Designing an antibody against a Bacteroidota Rieske domain-containing protein

How can one antibody surface satisfy hydrophobic side chains, acidic groups and exposed backbone at once? That is the problem at this site on a Rieske domain-containing protein from Bacteroidota. Nonpolar groups benefit from burial, while polar groups need new partners to replace the water they lose.

Target sequence: MRQTLRIITVWFTVSVFFWACDKDNYRVIPYVDVYLTVNLNIVNELMVPGNSVAFGGQGYGGIIIYCVEAGNLYYAYDGACTHEISTTCRVKNEGVLGTCPCCGSQIILMGEAYPSKGPATFPLQQYNTSVAGNMLRIYN

Starting antibody Fv: VH: QVQLVQSGAEVKKPGASVKVSCKAFGYTSTNYLMHWVRQAPGQGLEWVGWIYFGSGNTRYAQKFQGRVTMTRDTSISTAYMELSRLRSDDTAVYYCARGRGKNHFRMDSWGQGTMVTVSS VL: DIQMTQSPSSVSASVGDRVTIACQASQYIYILVNWYQQRPGKAPQLLIYAASRLQSGVPSRFSGSGSGTDFTLTINSLQPEDFATYYCQQYLNLPFTFGGGTKLEIK

The predicted pose of the binder on its target:
């Protein structure tokens, strides 16, 4: 009786927790508010398709921005590794490739940013992007 | 979920233009790409281009550059693709497609297709 | 442009069979491959993204694998509704390109 009540309670708690999460948008790092504005006239690296840039002042583990099409389309991710979750285990970006220096996971910094090589199995936390004029905004 | 409804079939002569519409239902954000993909009868799929719905910025496959124009009207959630100087080998079903959420390249919603026939 | 080469171009199989469809990219594309199913007279539908991730609502008998240049779509325990043409598509570089398609016919 006591074991079955504990199992039921755990099941109920877990069910409620999973109902709060989107299947295709896992959050495995702590939530932080993100609002970053990038002037594309100043950050020239983001005007080259295939380049990525990391910013340390926003997000849980910084923000990585990947340029798909200069002035039009960007992906933005939290830099925190989804296996070695800390503010210091930040994915090191090199173009489309990201590598966690702590666990060696490799991430493709395009689309959902799924790992191409583990041990990480969850994608990076992704943020919204929009471009207006020469201003790129990253937000959640 | 998002539903995409396209305009009806078109029959055109060589040299004419065609404008296909794609109306989105069930989604209010403008932060997405609308892709256009065509399929000639009995053939495979060919990407034509995209329009970013928020800004109207476009990218076209090089073979269509100069002949295709993509536009949108955010007030009615409708994207348009206009193809000019039509030739018989432009005969195809033209699809609009888009991704859900933040992934712009995962085309998980498709319109029903618009048959465009170009006959000499 | 990145060329996507699919094989076979067609295959006939019986209900319950396991079918594997191959797709090869002309250059390294990591895991940036989608797979689509197109039933006769219908628009394509996404099955697999990121080479191996199953789209919501797609039966678990579908699976994808591969990285780099070689990718496969596998259908375990083929069902009558799986009669369709299957396309791979790369999304690393513009223009996005599709494989030539594999028509699956049920015996």
């Amino acid at each position: 009786m006591r074991q079955t009540l504990r199992i039921i309670t755990v099941w109920f708690t877990v069910s409620v927790f999973f109902w709060a999460c989107d299947k295709d948008n896992y959050r495995v790092i702590p939530y932080v508010d993100v609002y970053l504005t990038v002037n594309l006239n100043i950050v020239n690296e983001l005007m080259v398709p295939g380049n990525s840039v990391a910013f340390g002042g926003q997000g849980y583990g910084g923000i990585i921005i990947y340029c798909v099409e200069a002035g039009n389309l960007y992906y933005a991710y939290d830099g925190a590794c989804t296996h070695e979750i800390s503010t210091t285990c930040r994915v090191k970006n090199e173009g489309v490739l990201g590598t966690c220096p702590c666990c060696g996971s490799q991430i493709i910094l395009m689309g959902e940013a799924y790992p191409s090589k583990g041990p990480a199995t969850f994608p990076l936390q992704q943020y919204n992007t929009s471009v207006a004029g020469n201003m790129l905004r990253i937000y959640n | 979920q998002v539903q995409l409804v396209q305009s009806g079939a078109e029959v055109k002569k060589p040299g004419a233009s065609v404008k296909v519409s794609c109306k989105a239902f069930g989604y209010t954000s403008t932060n997405y790409l609308m892709h256009w993909v065509r399929q000639a009868p009995g053939q495979g799929l060919e990407w034509v281009g995209w329009i970013y719905f928020g800004s109207g910025n476009t990218r076209y496959a090089q073979k269509f550059q100069g002949r295709v124009t993509m536009t949108r009207d955010t007030s009615i959630s409708t994207a348009y693709m206009e193809l000019s100087r039509l030739r018989s080998d432009d005969t195809a079903v033209y699809y609009c497609a888009r991704g859900r959420g933040k992934n712009h390249f995962r085309m998980d919603s498709w319109g029903q297709g618009t048959m465009v026939t170009v006959s000499s | 442009d990145i060329q996507m080469t699919q094989s076979p171009s067609s295959v006939s199989a019986s209900v319950g069979d396991r079918v594997t469809i191959a797709c090869q990219a002309s250059q390294y594309i990591y895991i940036l491959v989608n797979w689509y199913q197109q039933r006769p007279g219908k628009a394509p539908q996404l099955l697999i993204y990121a080479a191996s991730r199953l789209q919501s609502g797609v039966p678990s008998r579908f699976s994808g694998s591969g990285s780099g240049t070689d990718f496969t779509l596998t259908i375990n325990s083929l069902q009558p509704e799986d009669f369709a043409t299957y396309y791979c598509q790369q999304y690393l570089n513009l223009p996005f390109t599709f494989g030539g398609g594999t028509k699956l016919e049920i015996k």

Antibody residues carry H: for the heavy chain or L: for the light chain, numbered sequentially along each, and target residues have no prefix. All structures and outcomes here are computed, and none has been checked by experiment.

1. Q: What does H:K102->P/H:F105->L do in CDR-H3?

A: The pair is predicted to impair binding. In the starting design, H:K102 lies against Q126 and hydrogen-bonds to its backbone, while H:F105 covers hydrophobic V68, L73 and M110. The mutant cannot be placed reliably on the target, so its contacts are unknown and neither swap can be blamed alone.

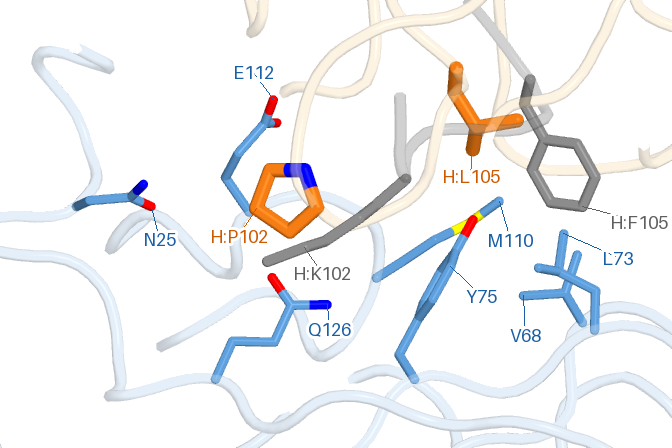
H:K102->P/H:F105->L, with old side chains in gray, new ones in orange and target residues, including V68, L73, M110 and Q126, in blue. Only one of the repeated predictions is pictured each time, with dashes for its possible hydrogen bonds; the discussion ignores those that don't recur across predictions.

2. Q: How does H:G54->P/L:N93->L, in CDR-H2 and CDR-L3, fare?

A: It ranks far higher and becomes the best design so far. Neither position holds a steady target contact before or after. Elsewhere, H:H104 gains hydrogen bonds to Y75 and the H:K102 backbone bonds to Q126, while H:N31 loses its bond to the T129 backbone. Proline restricts backbone motion, so an indirect effect on loop shape is plausible, but either swap could be responsible.

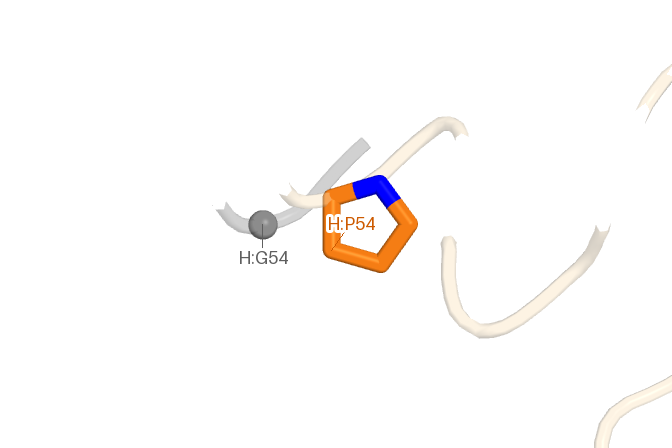
H:G54->P, with no target residue near enough to show.

3. Q: What follows from L:I31->V in CDR-L1?

A: This swap is expected to reduce affinity sharply. The isoleucine rests against I108 and S116, whereas the valine mutant has no dependable binding orientation. Valine is just one carbon smaller, which suggests that the extra reach matters here.

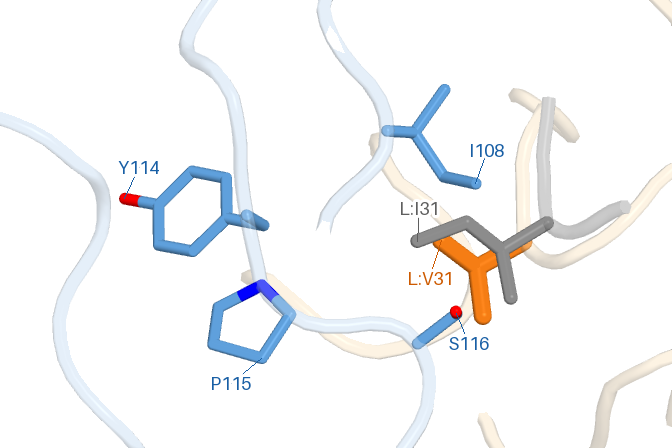
L:I31->V beside target I108, Y114, P115 and S116.

4. Q: How does the interface respond to L:R53->K in CDR-L2?

A: The modelled interface deteriorates greatly. Both side chains contact Y114, and H:L33 even gains contact with L73, so the contacts alone do not explain the loss. Lysine keeps the charge but lacks arginine's flat guanidinium group, which may suit the tyrosine ring better.

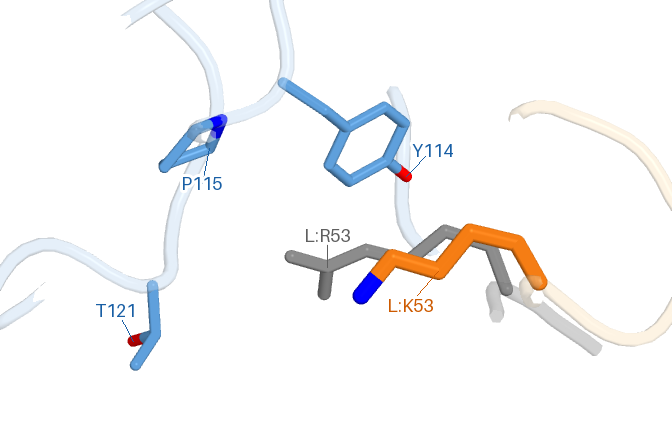
L:R53->K near target Y114, P115 and T121.

5. Q: What about H:S55->N/H:K102->P, in CDR-H2 and CDR-H3?

A: Predicted binding is essentially unchanged, and the swaps are not kept. H:S55 only grazes N72, whereas asparagine hydrogen-bonds to it. Proline keeps the backbone bond to Q126 but trades lysine's packing against Q126, and a backbone bond with E112, for packing against E112. Gains and losses may cancel.

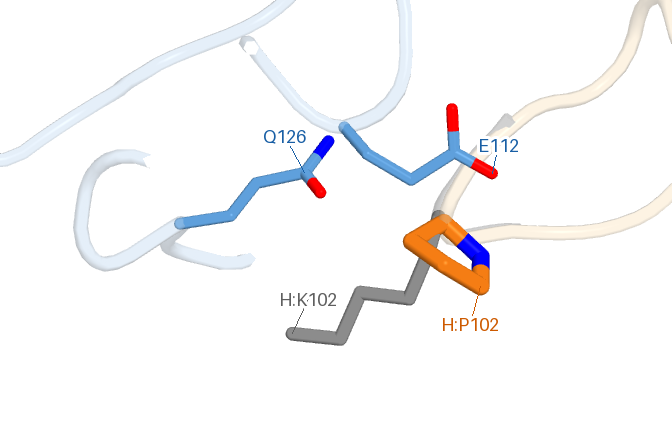
H:K102->P with target E112 and Q126.

6. Q: What is the effect of H:F105->H in CDR-H3?

A: It is computed to be highly favorable and joins the best design so far. Phenylalanine contacts V68, L73, Y75 and M110. Histidine sits against Y75, M110 and G111, hydrogen-bonds to Y75 and E112, and also bonds to Y75 through its backbone. It probably suits this partly polar spot by combining a flat ring with hydrogen-bonding nitrogens.

Other contacts adjust. H:N31 regains the T129 backbone, H:L33 meets L73 and H:K102 meets Y127, while H:N103 loses a bond to E112 and the H:H104 side chain lets go of Y75.

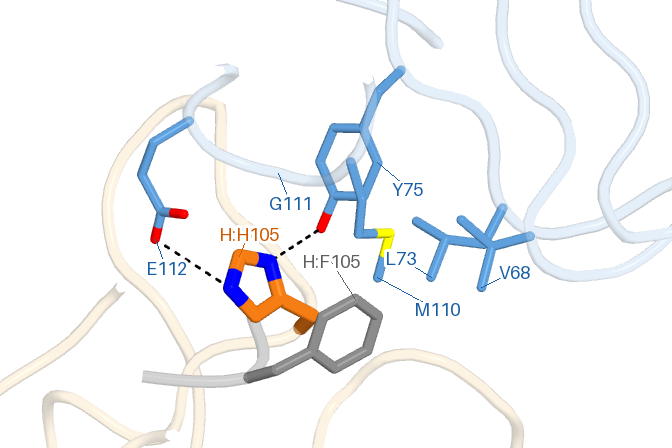
H:F105->H among target V68, L73, Y75, M110, G111 and E112.

7. Q: Where does H:Y52->M/H:H104->E, in CDR-H2 and CDR-H3, rank?

A: It ranks far lower than the best design so far. Methionine touches N72 and L73 but loses tyrosine's hydrogen bond to the V131 backbone. H:H104 lies against L73 and bonds through its backbone to Y75, whereas glutamate only brushes them. H:N103 also loses bonds to E112 and Q126. Added negative charge may be unwelcome at a site bearing glutamates, though the two effects cannot be separated.

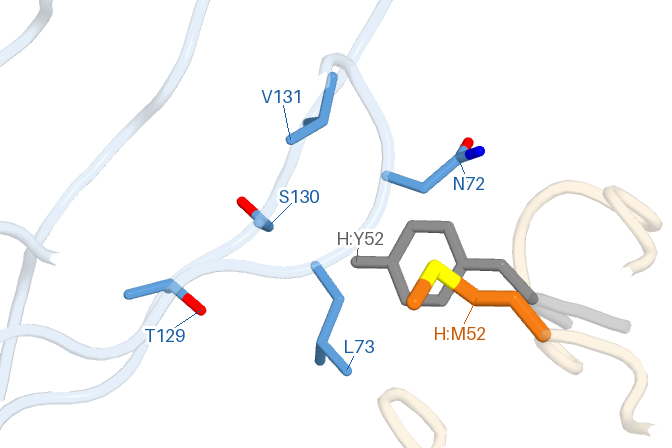
H:Y52->M near target N72, L73, S130 and V131.

8. Q: What happens with H:Y52->F/H:K102->P in the same loops?

A: A large drop in affinity is expected. Phenylalanine contacts S130 but has no hydroxyl to offer the V131 backbone. Lysine lies along Q126, Y127 and N128, while proline reaches only Q126. Both mutants that replace H:Y52 fare poorly, hinting that its hydrogen bond matters, but each carries a second swap.

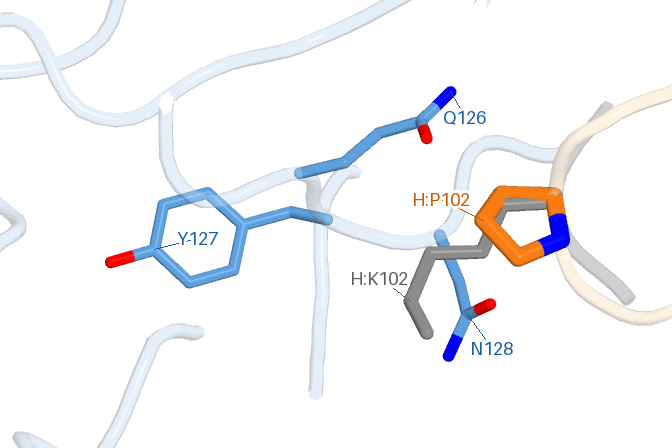
H:K102->P alongside target Q126, Y127 and N128.

9. Q: How does L:S56->I in CDR-L2 fare?

A: It ranks about the same and is not carried forward. Neither residue engages the target consistently, so the larger hydrophobic side chain probably has little to bury itself against.

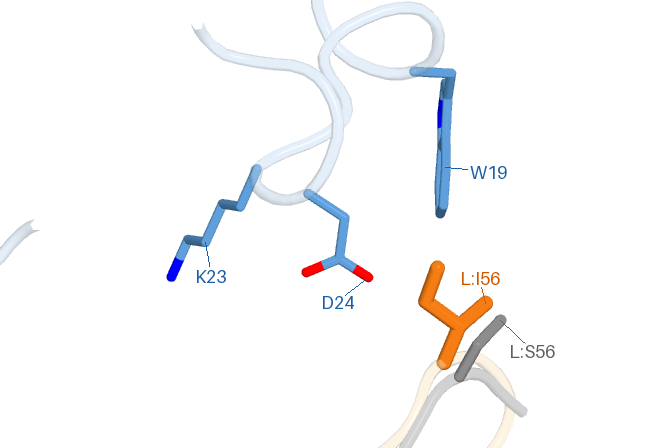
L:S56->I with target W19, K23 and D24.

10. Q: What does H:H105->L do in CDR-H3?

A: It is predicted to impair binding severely, and no trustworthy binding arrangement emerges. Leucine cannot reproduce histidine's side-chain hydrogen bonds to Y75 and E112. It also lacks the ring that histidine and phenylalanine share, so hydrophobicity alone seems insufficient beside M110.

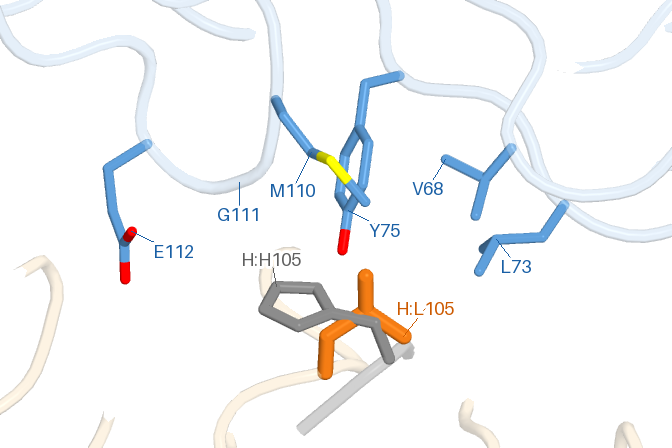
H:H105->L among target Y75, M110, G111 and E112.

11. Q: What comes of H:N57->D/L:I31->N, in CDR-H2 and CDR-L1?

A: The pair is computed to be strongly unfavorable. Aspartate keeps a hydrogen bond to N72 but loses the packing against it. L:N31 still touches S116 and bonds to the P115 backbone, yet gives up isoleucine's contacts with I108 and Y114. The antibody shifts, moving H:W50 from L73 to V68 and breaking the bonds from H:N103 to E112 and Q126. Lost nonpolar packing would fit the earlier valine result, although the new charge may contribute.

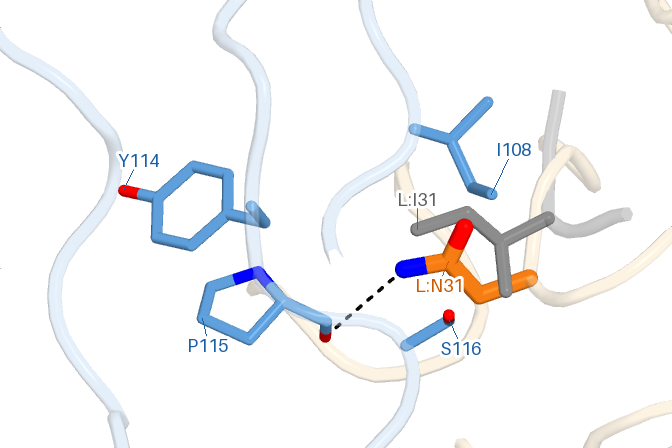
L:I31->N beside target I108, Y114, P115 and S116.

12. Q: How does the site respond to L:Y91->W in CDR-L3?

A: The modelled interface deteriorates markedly. Tyrosine contacts M110 and hydrogen-bonds to E112, whereas tryptophan contacts M110 and G111 without that bond. H:H105 also loses M110, L:Y30 loses L97 and L:I31 loses S116, suggesting that the larger ring disturbs the surrounding fit.

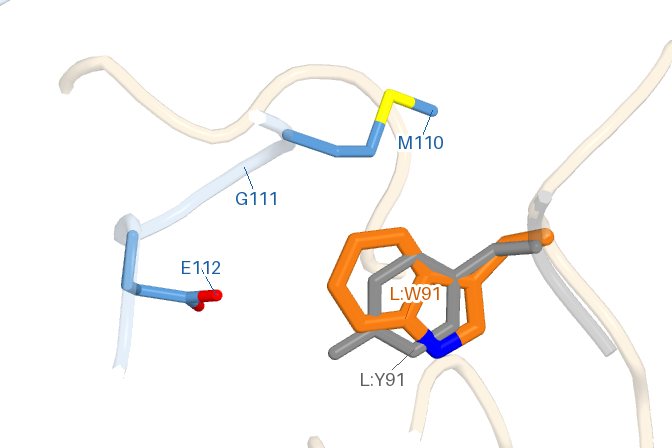
L:Y91->W next to target M110, G111 and E112.

13. Q: What is the effect of L:R53->Y in CDR-L2?

A: The swap is expected to reduce affinity. Contact with Y114 persists, leaving the cause unclear. The penalty is smaller than with lysine, which would fit a preference for a flat group, ideally a positively charged one, against this ring.

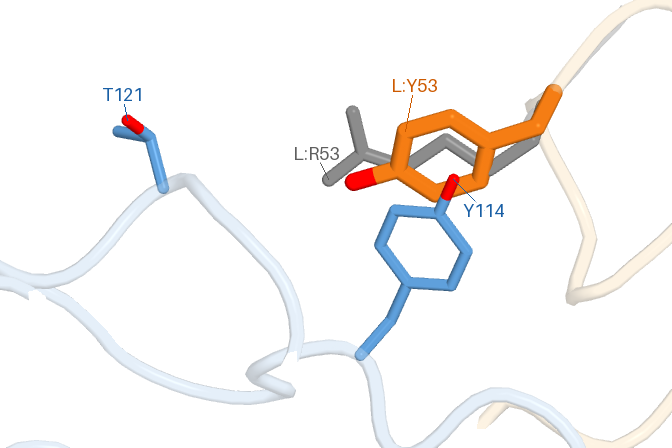
L:R53->Y near target Y114 and T121.

14. Q: Where does H:K102->N/L:L94->I, in CDR-H3 and CDR-L3, rank?

A: This mutant ranks lower. Asparagine loses lysine's contact with Y127 but hydrogen-bonds to N128 and, through its backbone, to Q126. Isoleucine keeps leucine's contact with E69 and adds V68. However, H:N103 loses its hold on E112 and Q126, which may outweigh the local gains.

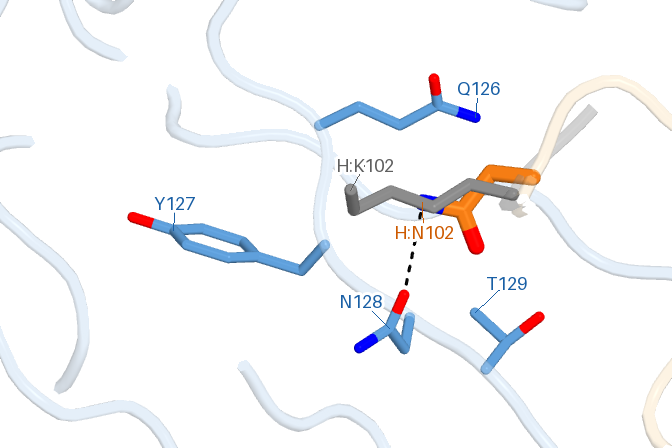
H:K102->N alongside target Q126, Y127, N128 and T129.

15. Q: What happens with H:K102->S/H:H105->N in CDR-H3?

A: Together they are predicted to impair binding greatly, leaving the antibody's placement too uncertain to assign contacts. Serine lacks the length that lysine lays along Q126 to N128. Asparagine can hydrogen-bond but has no ring to set against Y75 and M110. Either loss could matter.

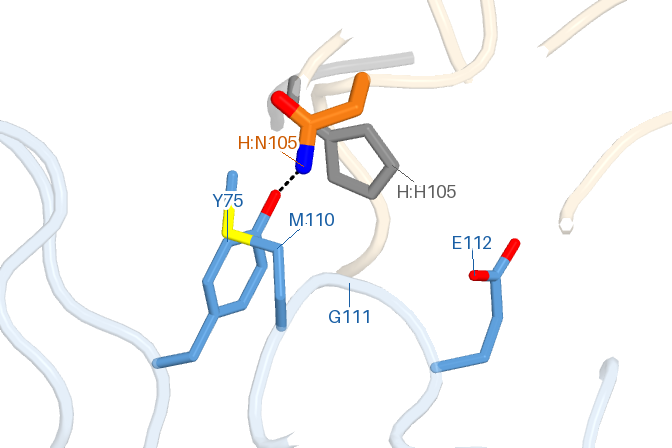
H:H105->N among target Y75, M110, G111 and E112.

The best design overall is mutant 6, which carries H:G54->P/H:F105->H/L:N93->L. It ranks far higher than the start, and its interface is predicted with confidence.

Final sequence: VH: QVQLVQSGAEVKKPGASVKVSCKAFGYTSTNYLMHWVRQAPGQGLEWVGWIYFPSGNTRYAQKFQGRVTMTRDTSISTAYMELSRLRSDDTAVYYCARGRGKNHHRMDSWGQGTMVTVSS VL: DIQMTQSPSSVSASVGDRVTIACQASQYIYILVNWYQQRPGKAPQLLIYAASRLQSGVPSRFSGSGSGTDFTLTINSLQPEDFATYYCQQYLLLPFTFGGGTKLEIK

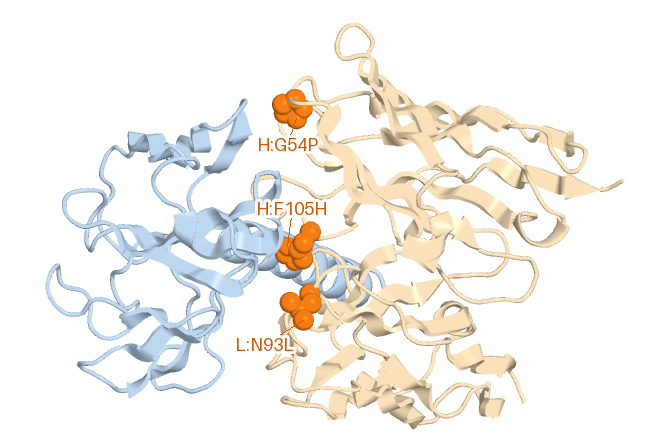
The whole final complex, with the target in pale blue, the antibody in pale orange and side chains that differ from the start as orange spheres.

What does this target want from a binder?

Around Y75, M110 and E112, the predictions favor rings that can also hydrogen-bond: histidine at H:105 and tyrosine at L:91. Nearby, H:H104 covers L73 and H:N103 links E112 with Q126. Arginines answer the acidic groups, H:R106 pairing with E112 and H:R59 with E69, though neither is varied here.

Around I108 and Y114, they favor close packing from L:Y30, L:I31 and L:L32, with arginine at L:53. Evidence from paired swaps more tentatively supports the H:Y52 hydroxyl facing the V131 backbone and the long H:K102 side chain along Q126 to N128. H:P54 and L:L93 are favored as a pair, despite making no steady target contact.

The predictions argue against leucine at H:105, a smaller side chain at L:31, tryptophan at L:91, and lysine or tyrosine at L:53. Even conservative swaps can be costly, and a new contact is best judged alongside what its neighbors lose.